Engineer: What surface does this nanobody cover on its target, the small ribosomal subunit protein bS6 from Chloroflexota?

Target: MLREYELVTIWNPDLGDEGVANAVERLKTSIQARGGEVTDTNVWGRRKLAYFIKKRAEGHYVVMQLKLDAARAAELESQLNINEDVLRHLLVRTDE

Starting binder: EVQLVESGGGLVQAGGSLRLSCVASGISIEGSWMAWYRQPPGNERDWVATIIDDSAGYADSVKGRFTVSRDNAKNTLYLQMNSLEPEDTATYYCWDLTRRIWGQGTLVTVSS

The predicted pose of the binder on its target:
Amino acid sequence: MLREYELVTIWNPDLGDEGVANAVERLKTSIQARGGEVTDTNVWGRRKLAYFIKKRAEGHYVVMQLKLDAARAAELESQLNINEDVLRHLLVRTDE
Amino acid sequence: EVQLVESGGGLVQAGGSLRLSCVASGISIEGSWMAWYRQPPGNERDWVATIIDDSAGYADSVKGRFTVSRDNAKNTLYLQMNSLEPEDTATYYCWDLTRRIWGQGTLVTVSS
């Protein structure tokens, strides 16, 4: 059963604008392969972090709204956790 | 009791402005990732804006017209809405992503 989520990802600034765009497209493809749907994507661009994350002072912020099954959301979280280019993420259900 | 309470909604003419407030109680919003969502009558809830620390992003439909901000001392999240359009008519909800708490909503009606 599809649930609604907000996903915030903060990406390695060394990727640059094109690298982030490519990473975001790969992430969308991964969500779709899990039977999900990305309903909105907002790329904020490079921003200063409130504190250092993985020795970085800045990151590329991307905010998505998506629909995904709860079991598949756990798989997506695992994928994000092991991705060295993702400095931080938060995946939160929004239809409760 | 932990809760978020929105206020500031009402009836406004197109082109007008409103400022919405979301006051938190039982928790501090400092350090929380916060957002505004809206639900137009008869439609699904739509994302409006998200604020993380000093950075914010906006849905394309509101970019340049809406500004999200927070005052940690007052434990309050704000949404300044300018150049309002009838399409902005909705119930507006405050959302704490970090703590996963919704407010009760405040109705904004924009008349032409």
């Amino acid at each position: 059963m599809l649930r609604e989520y907000e996903l915030v990802t903060i990406w390695n600034p060394d990727l640059g604008d094109e690298g982030v765009a490519n990473a975001v497209e790969r992430l969308k493809t991964s969500i779709q392969a899990r039977g999900g749907e990305v309903t909105d994507t907002n790329v904020w661009g490079r921003r200063k972090l409130a504190y250092f994350i993985k020795k970085r002072a800045e990151g590329h912020y991307v905010v998505m709204q998506l629909k995904l099954d709860a079991a598949r959301a756990a798989e997506l979280e695992s994928q994000l956790n092991i991705n060295e280019d993702v400095l931080r993420h938060l995946l939160v259900r929004t239809d409760e | 009791e932990v809760q978020l309470v929105e206020s500031g909604g009402g009836l406004v003419q197109a082109g007008g402005s409103l400022r919405l407030s979301c006051v938190a109680s039982g928790i501090s919003i400092e350090g929380s990732w916060m957002a505004w969502y809206r639900q137009p009558p008869g439609n699904e809830r739509d994302w409006v804006a998200t604020i993380i620390d000093d950075s914010a992003g906006y849905a394309d439909s509101v970019k340049g017209r809406f500004t999200v901000s927070r005052d940690n001392a007052k434990n309050t999240l704000y949404l300044q809405m300018n150049s309002l359009e009838p399409e902005d008519t909705a119930t507006y909800y405050c959302w704490d992503l970090t703590r996963r708490i919704w407010g009760q909503g405040t109705l904004v009606t924009v008349s032409s």

Analyst: It lies across a face made mostly of beta strands, using its CDR loops and its framework. Numbering is sequential along each chain, with no antibody scheme. All structures and effects here are computed rather than measured, with each outcome resting on how a model rates the predicted interface.

Engineer: What happens with W33N in CDR1, S55T in CDR2 and R100N in CDR3?

Analyst: This candidate scores far below the starting design, which remains the incumbent. The binder's Trp33 originally rests against the target's Val8, Ile10, Arg88 and Leu90, Ser55 against Trp44 and Arg47, and Arg100 against Val92. The altered binder cannot be placed reliably, and no single change can be blamed.

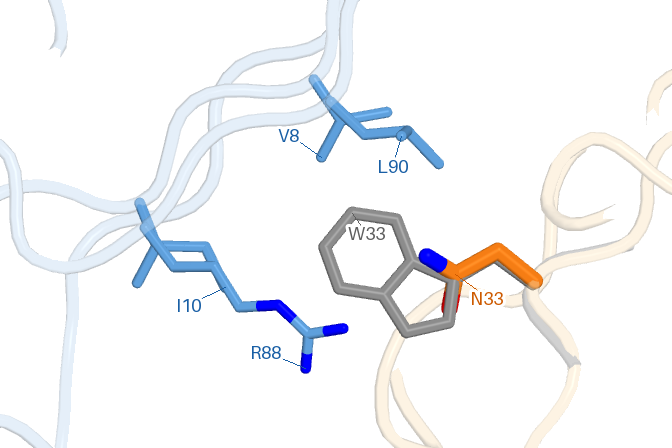
W33N is overlaid on the earlier pose near target Val8, Ile10, Arg88 and Leu90, with old side chains gray, new ones orange and target residues blue. Only one of the repeated predictions is pictured each time, with dashes for its possible hydrogen bonds; a bond that most other predictions lack is treated as absent in the text.

Engineer: How about W95Q and R100L, both in CDR3?

Analyst: The pair is predicted to weaken binding greatly. The binder's Trp95 covers the target's Val92 and Thr94, and Arg100 also meets Val92. Replacing both may disturb that patch, though the new arrangement is too uncertain to tell.

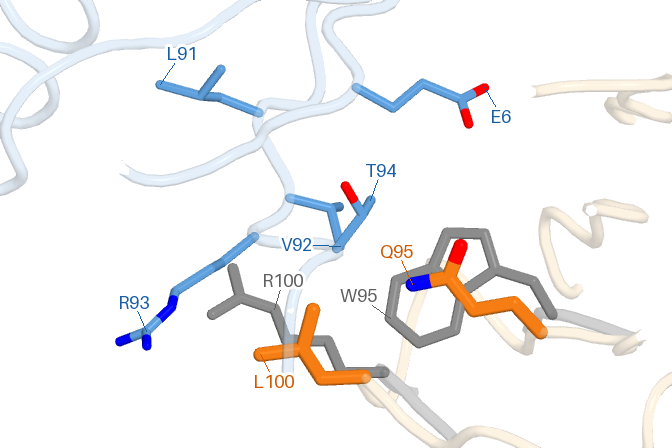
W95Q and R100L are shown with target Val92 and Thr94.

Engineer: What does T50R do in CDR2?

Analyst: It is computed to be unfavorable. The binder's Thr50 hydrogen-bonds to the target's Glu6 and lies against Trp44. Arginine forms a salt bridge with Glu6, but the binder shifts: its Glu44 loses a salt bridge to Lys67, its Trp47 leaves Gln65, and its Leu97 leaves Glu6. The long side chain seems to buy its charge pair at the expense of the surrounding fit.

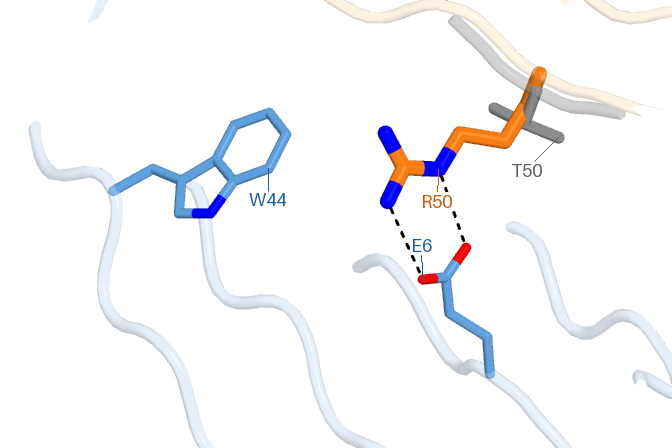
T50R is shown with target Glu6 and Trp44, the old binder overlaid on the new pose.

Engineer: And S55H, in the same loop?

Analyst: S55H is predicted to strengthen binding, and it enters the incumbent. Histidine keeps serine's contacts with the target's Trp44 and Arg47, reaches Tyr61, and hydrogen-bonds to the backbone of Lys48. A polar ring plausibly suits this spot because it offers both a flat surface for aromatic neighbors and a nitrogen for hydrogen bonding.

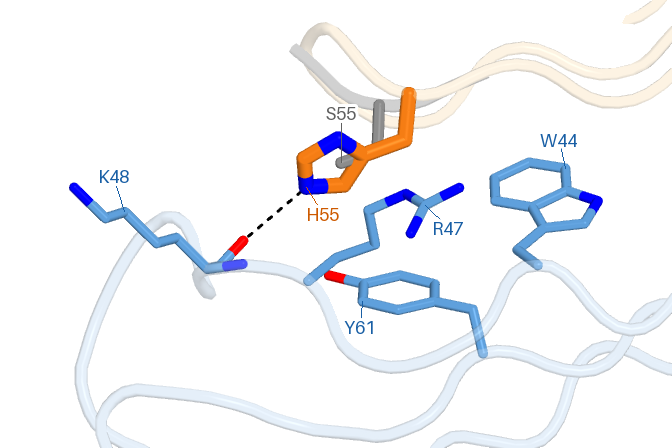
S55H is shown with target Trp44, Arg47, Lys48 and Tyr61.

Engineer: What about H55T and G57F in CDR2, with L97F in CDR3?

Analyst: The calculation strongly disfavors them. They remove the histidine ring, add bulk where the binder's Gly57 grazes the target's Asn42 and Trp44, and enlarge Leu97, which sits against Glu6. No dependable binding position emerges to separate these effects.

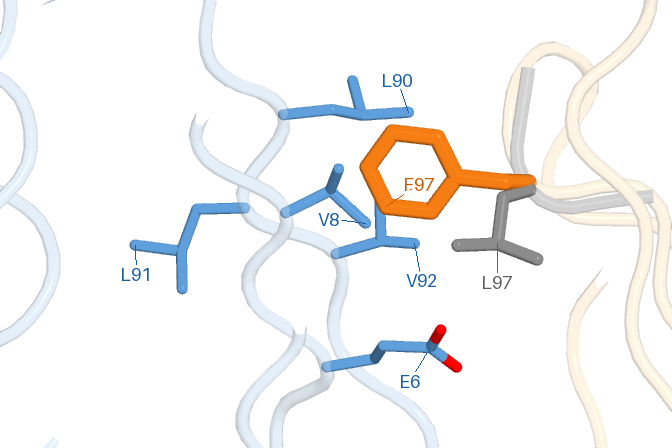
L97F is overlaid on the earlier pose near target Glu6, Val8 and Leu90.

Engineer: How does A56F, in CDR2, fare alone?

Analyst: It scores far below the incumbent. Alanine and phenylalanine both merely brush the target's Trp44, so the contacts leave the drop unexplained.

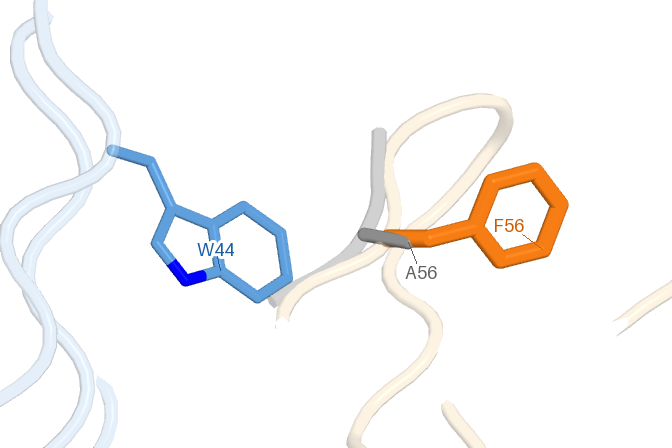
A56F is shown beside target Trp44.

Engineer: Suppose A56F comes with L97S.

Analyst: That candidate is expected to be a much weaker binder than the incumbent, and its placement is unclear. Serine offers less surface than the binder's Leu97 presents to the target's Glu6, but A56F already scores poorly alone, so serine's share is unknown.

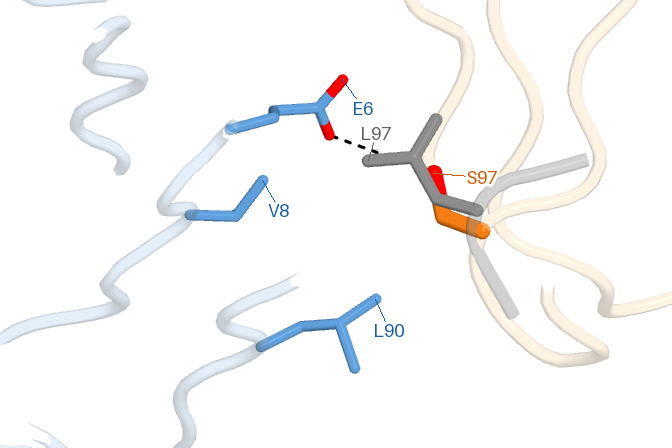
L97S is shown with target Glu6, Val8 and Leu90.

Engineer: What about L97F by itself?

Analyst: It is computed to be highly unfavorable. Leucine fits against the target's Glu6, whereas phenylalanine leaves the model unsure where the binder sits. Both are hydrophobic, so I infer that size or shape matters here.

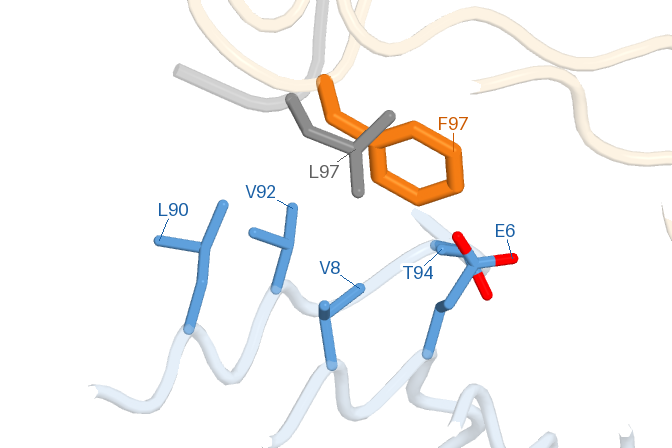
L97F is shown with target Glu6, Val8, Leu90 and Val92.

Engineer: And lysines in CDR3, L97K and R100K?

Analyst: Together they are predicted to weaken binding sharply. The old side chains meet the target's Glu6 and Val92, respectively. Lysine at binder position 97 could in principle pair with Glu6, but no trustworthy complex appears to support that.

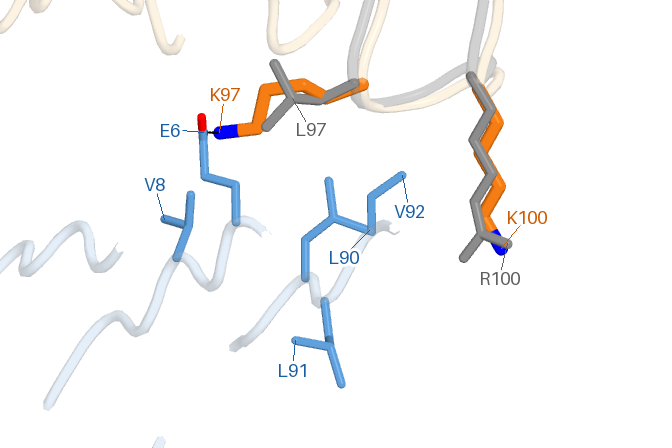
L97K and R100K are shown with target Glu6 and Val92.

Engineer: What comes of A56F with Y58T, both in CDR2?

Analyst: This candidate scores above the incumbent and replaces it. The binder's Phe56 only skims the target's Trp44, and Thr58 keeps tyrosine's backbone hydrogen bond to Asn42. Since A56F alone scores poorly, Y58T makes the difference when Phe56 is present, though its effect alone is unknown. Perhaps a smaller residue at 58 helps the loop accommodate the new ring, but the contacts do not show why.

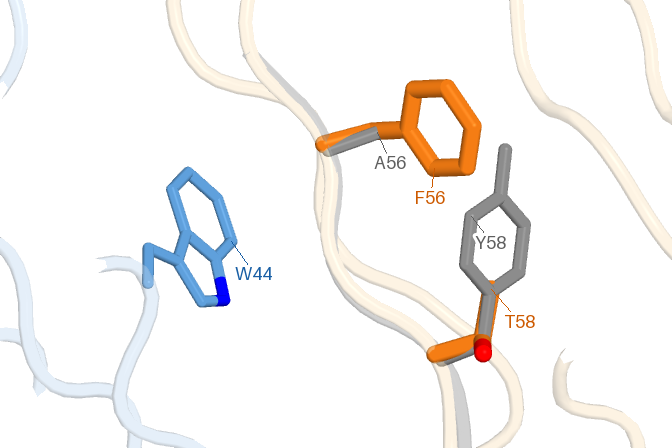
Y58T and A56F are shown with target Trp44.

Engineer: What of A35G in CDR1, with I52T and A59D in CDR2?

Analyst: The set is heavily disfavored by the calculation, with no settled position on the target. The binder's Ile52 nestles among the target's Val8, Trp44 and Tyr61, while Ala35 hardly reaches Glu6 and Ala59 has no consistent partner. Threonine may be too small and polar for that hydrophobic cluster, but the other changes could also contribute.

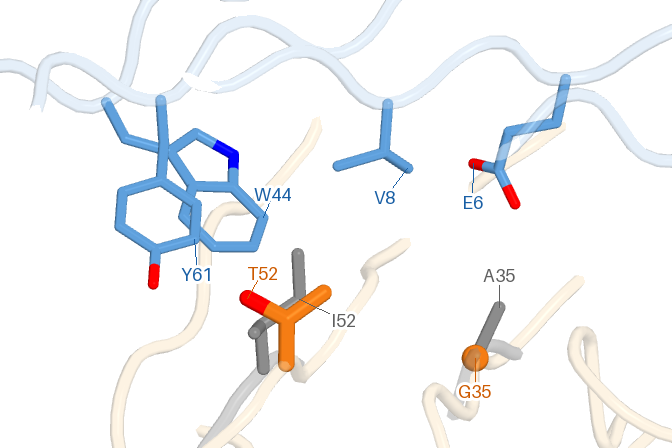
I52T and A35G are shown with target Glu6, Val8, Trp44 and Tyr61.

Engineer: How do G57Q, W95S and R100Y compare?

Analyst: They score far below the incumbent. Glutamine adds a side chain near the target's Asn42 and Trp44, while the other changes replace binder residues lying over Val92. With the resulting complex uncertain, the cause stays open.

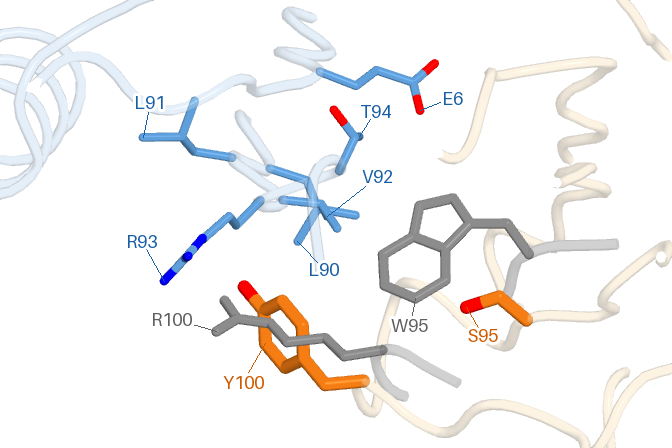
R100Y and W95S are shown with target Val92 and Thr94.

Engineer: And D53L in CDR2, with T98D and R100K in CDR3?

Analyst: A much weaker binder is expected. The binder's Leu53 presses against the target's Ala50, which Asp53 only grazes in the incumbent, and position 98 stays at the fringe of Leu90. However, Lys100 makes less contact with Val92 than arginine does, and the binder's His55 and Trp95 lose Tyr61 and Thr94, respectively. Those losses may outweigh the local gain.

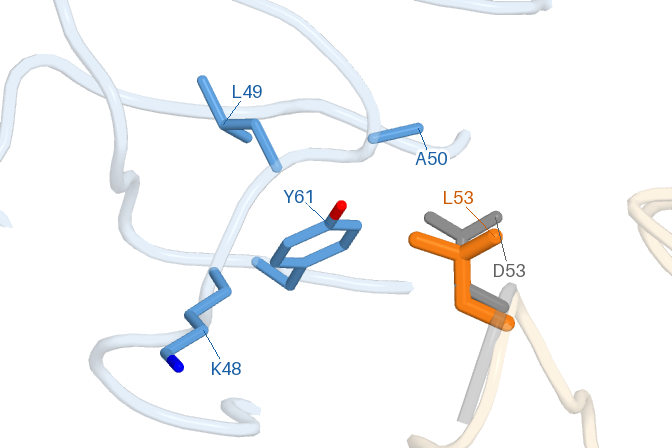
D53L is shown with target Lys48, Leu49, Ala50 and Tyr61.

Engineer: What follows from I52Y, T58L and L97R?

Analyst: The combination is computed to be very unfavorable and yields no reliable placement. The binder's Thr58 bonds to the target's Asn42 through backbone, which leucine could in principle preserve. Tyrosine might crowd Ile52's site by Val8, Trp44 and Tyr61, and arginine might fit Leu97's site by Glu6 poorly, but neither is isolated.

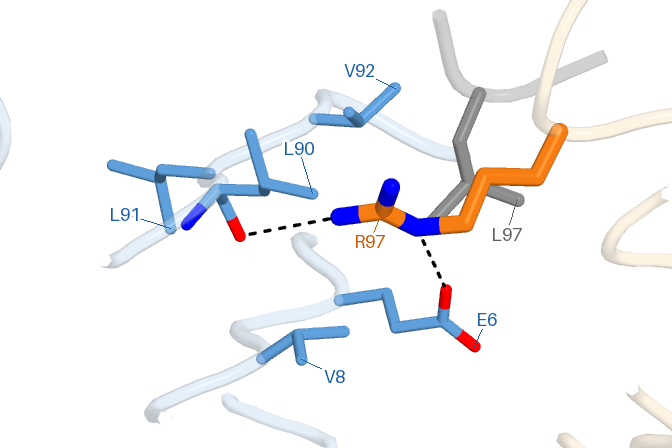
L97R is shown with target Glu6, Val8 and Leu90.

Engineer: What does E30S do in CDR1?

Analyst: It scores about level with the incumbent and is not kept. Neither side chain holds a lasting contact with the target. The binder's Trp95 loses touch with the target's Thr94, at little apparent cost.

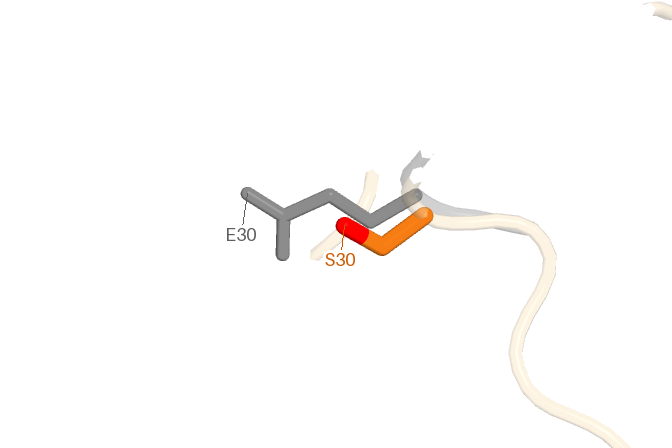
E30S is shown with no target residue near enough to draw.

Engineer: And E30S together with W33T and W95S?

Analyst: The calculation favors this candidate, which becomes the incumbent. The binder's Thr33 retains only the target's Leu90 from tryptophan's patch, Ser95 gives up Val92 and Thr94, and Ser30 stays clear. Elsewhere, the binder's Thr50 settles against Glu6, Leu97 reaches Val92, and Arg100 hydrogen-bonds to the backbone of Leu91. Shedding bulk may let these neighbors sit closer. E30S is neutral alone, which points toward the tryptophan changes, but neither can be credited individually.

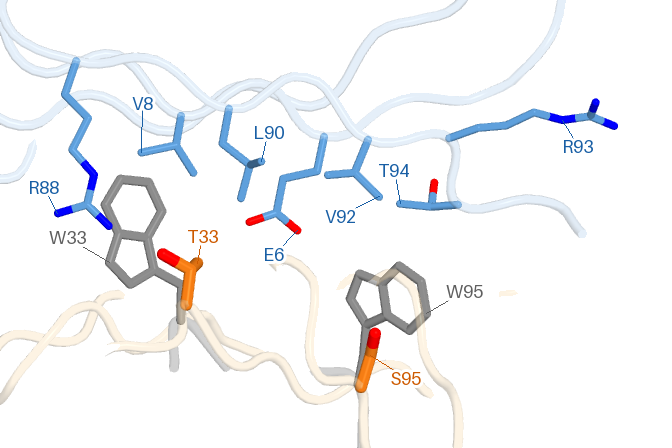
W33T and W95S are shown with target Val8, Arg88, Leu90, Val92 and Thr94.

Engineer: Which design is best overall?

Analyst: That one, carrying E30S, W33T, S55H, A56F, Y58T and W95S. It scores far above the start, and its interface is predicted with confidence.

Final binder: EVQLVESGGGLVQAGGSLRLSCVASGISISGSTMAWYRQPPGNERDWVATIIDDHFGTADSVKGRFTVSRDNAKNTLYLQMNSLEPEDTATYYCSDLTRRIWGQGTLVTVSS

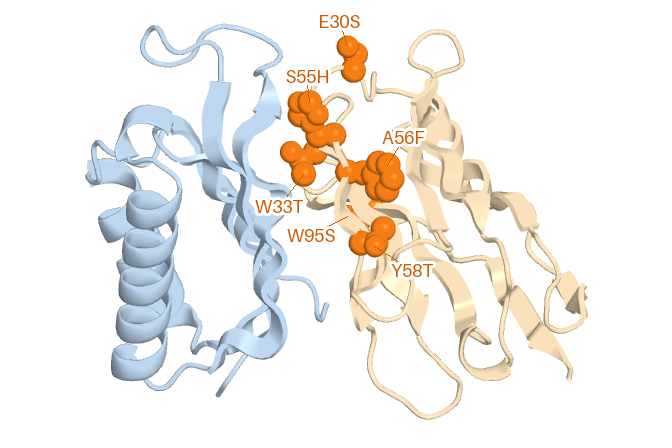
The final complex shows the target in pale blue and the binder in pale orange, with changed side chains as orange spheres.

Engineer: So what does this target want from a binder?

Analyst: The predictions favor a polar ring, histidine, at binder position 55, beside the target's Trp44, Arg47 and Tyr61 and bonded to Lys48's backbone. The best design also keeps hydrophobic Ile52 among Val8, Trp44 and Tyr61. Around the target's Glu6, it uses neutral hydrogen bonders, Thr50 and framework Tyr37, plus aliphatic Leu97. The binder's Arg100 engages Leu91 and Val92, and Thr58 holds the backbone bond to Asn42. Framework Trp47 covers the target's Asn42 and Gln65, and Trp102 covers Thr94, although the framework contacts go untested.

Small polar residues at binder positions 33 and 95 are favored as the Thr33 and Ser95 pair, alongside Ser30. The predictions argue against arginine at 50, phenylalanine at 97, and Phe56 with Tyr58 left in place. Replacements at 52, 57 and 100 appear only in poorly scoring combinations, so caution there is less firmly grounded.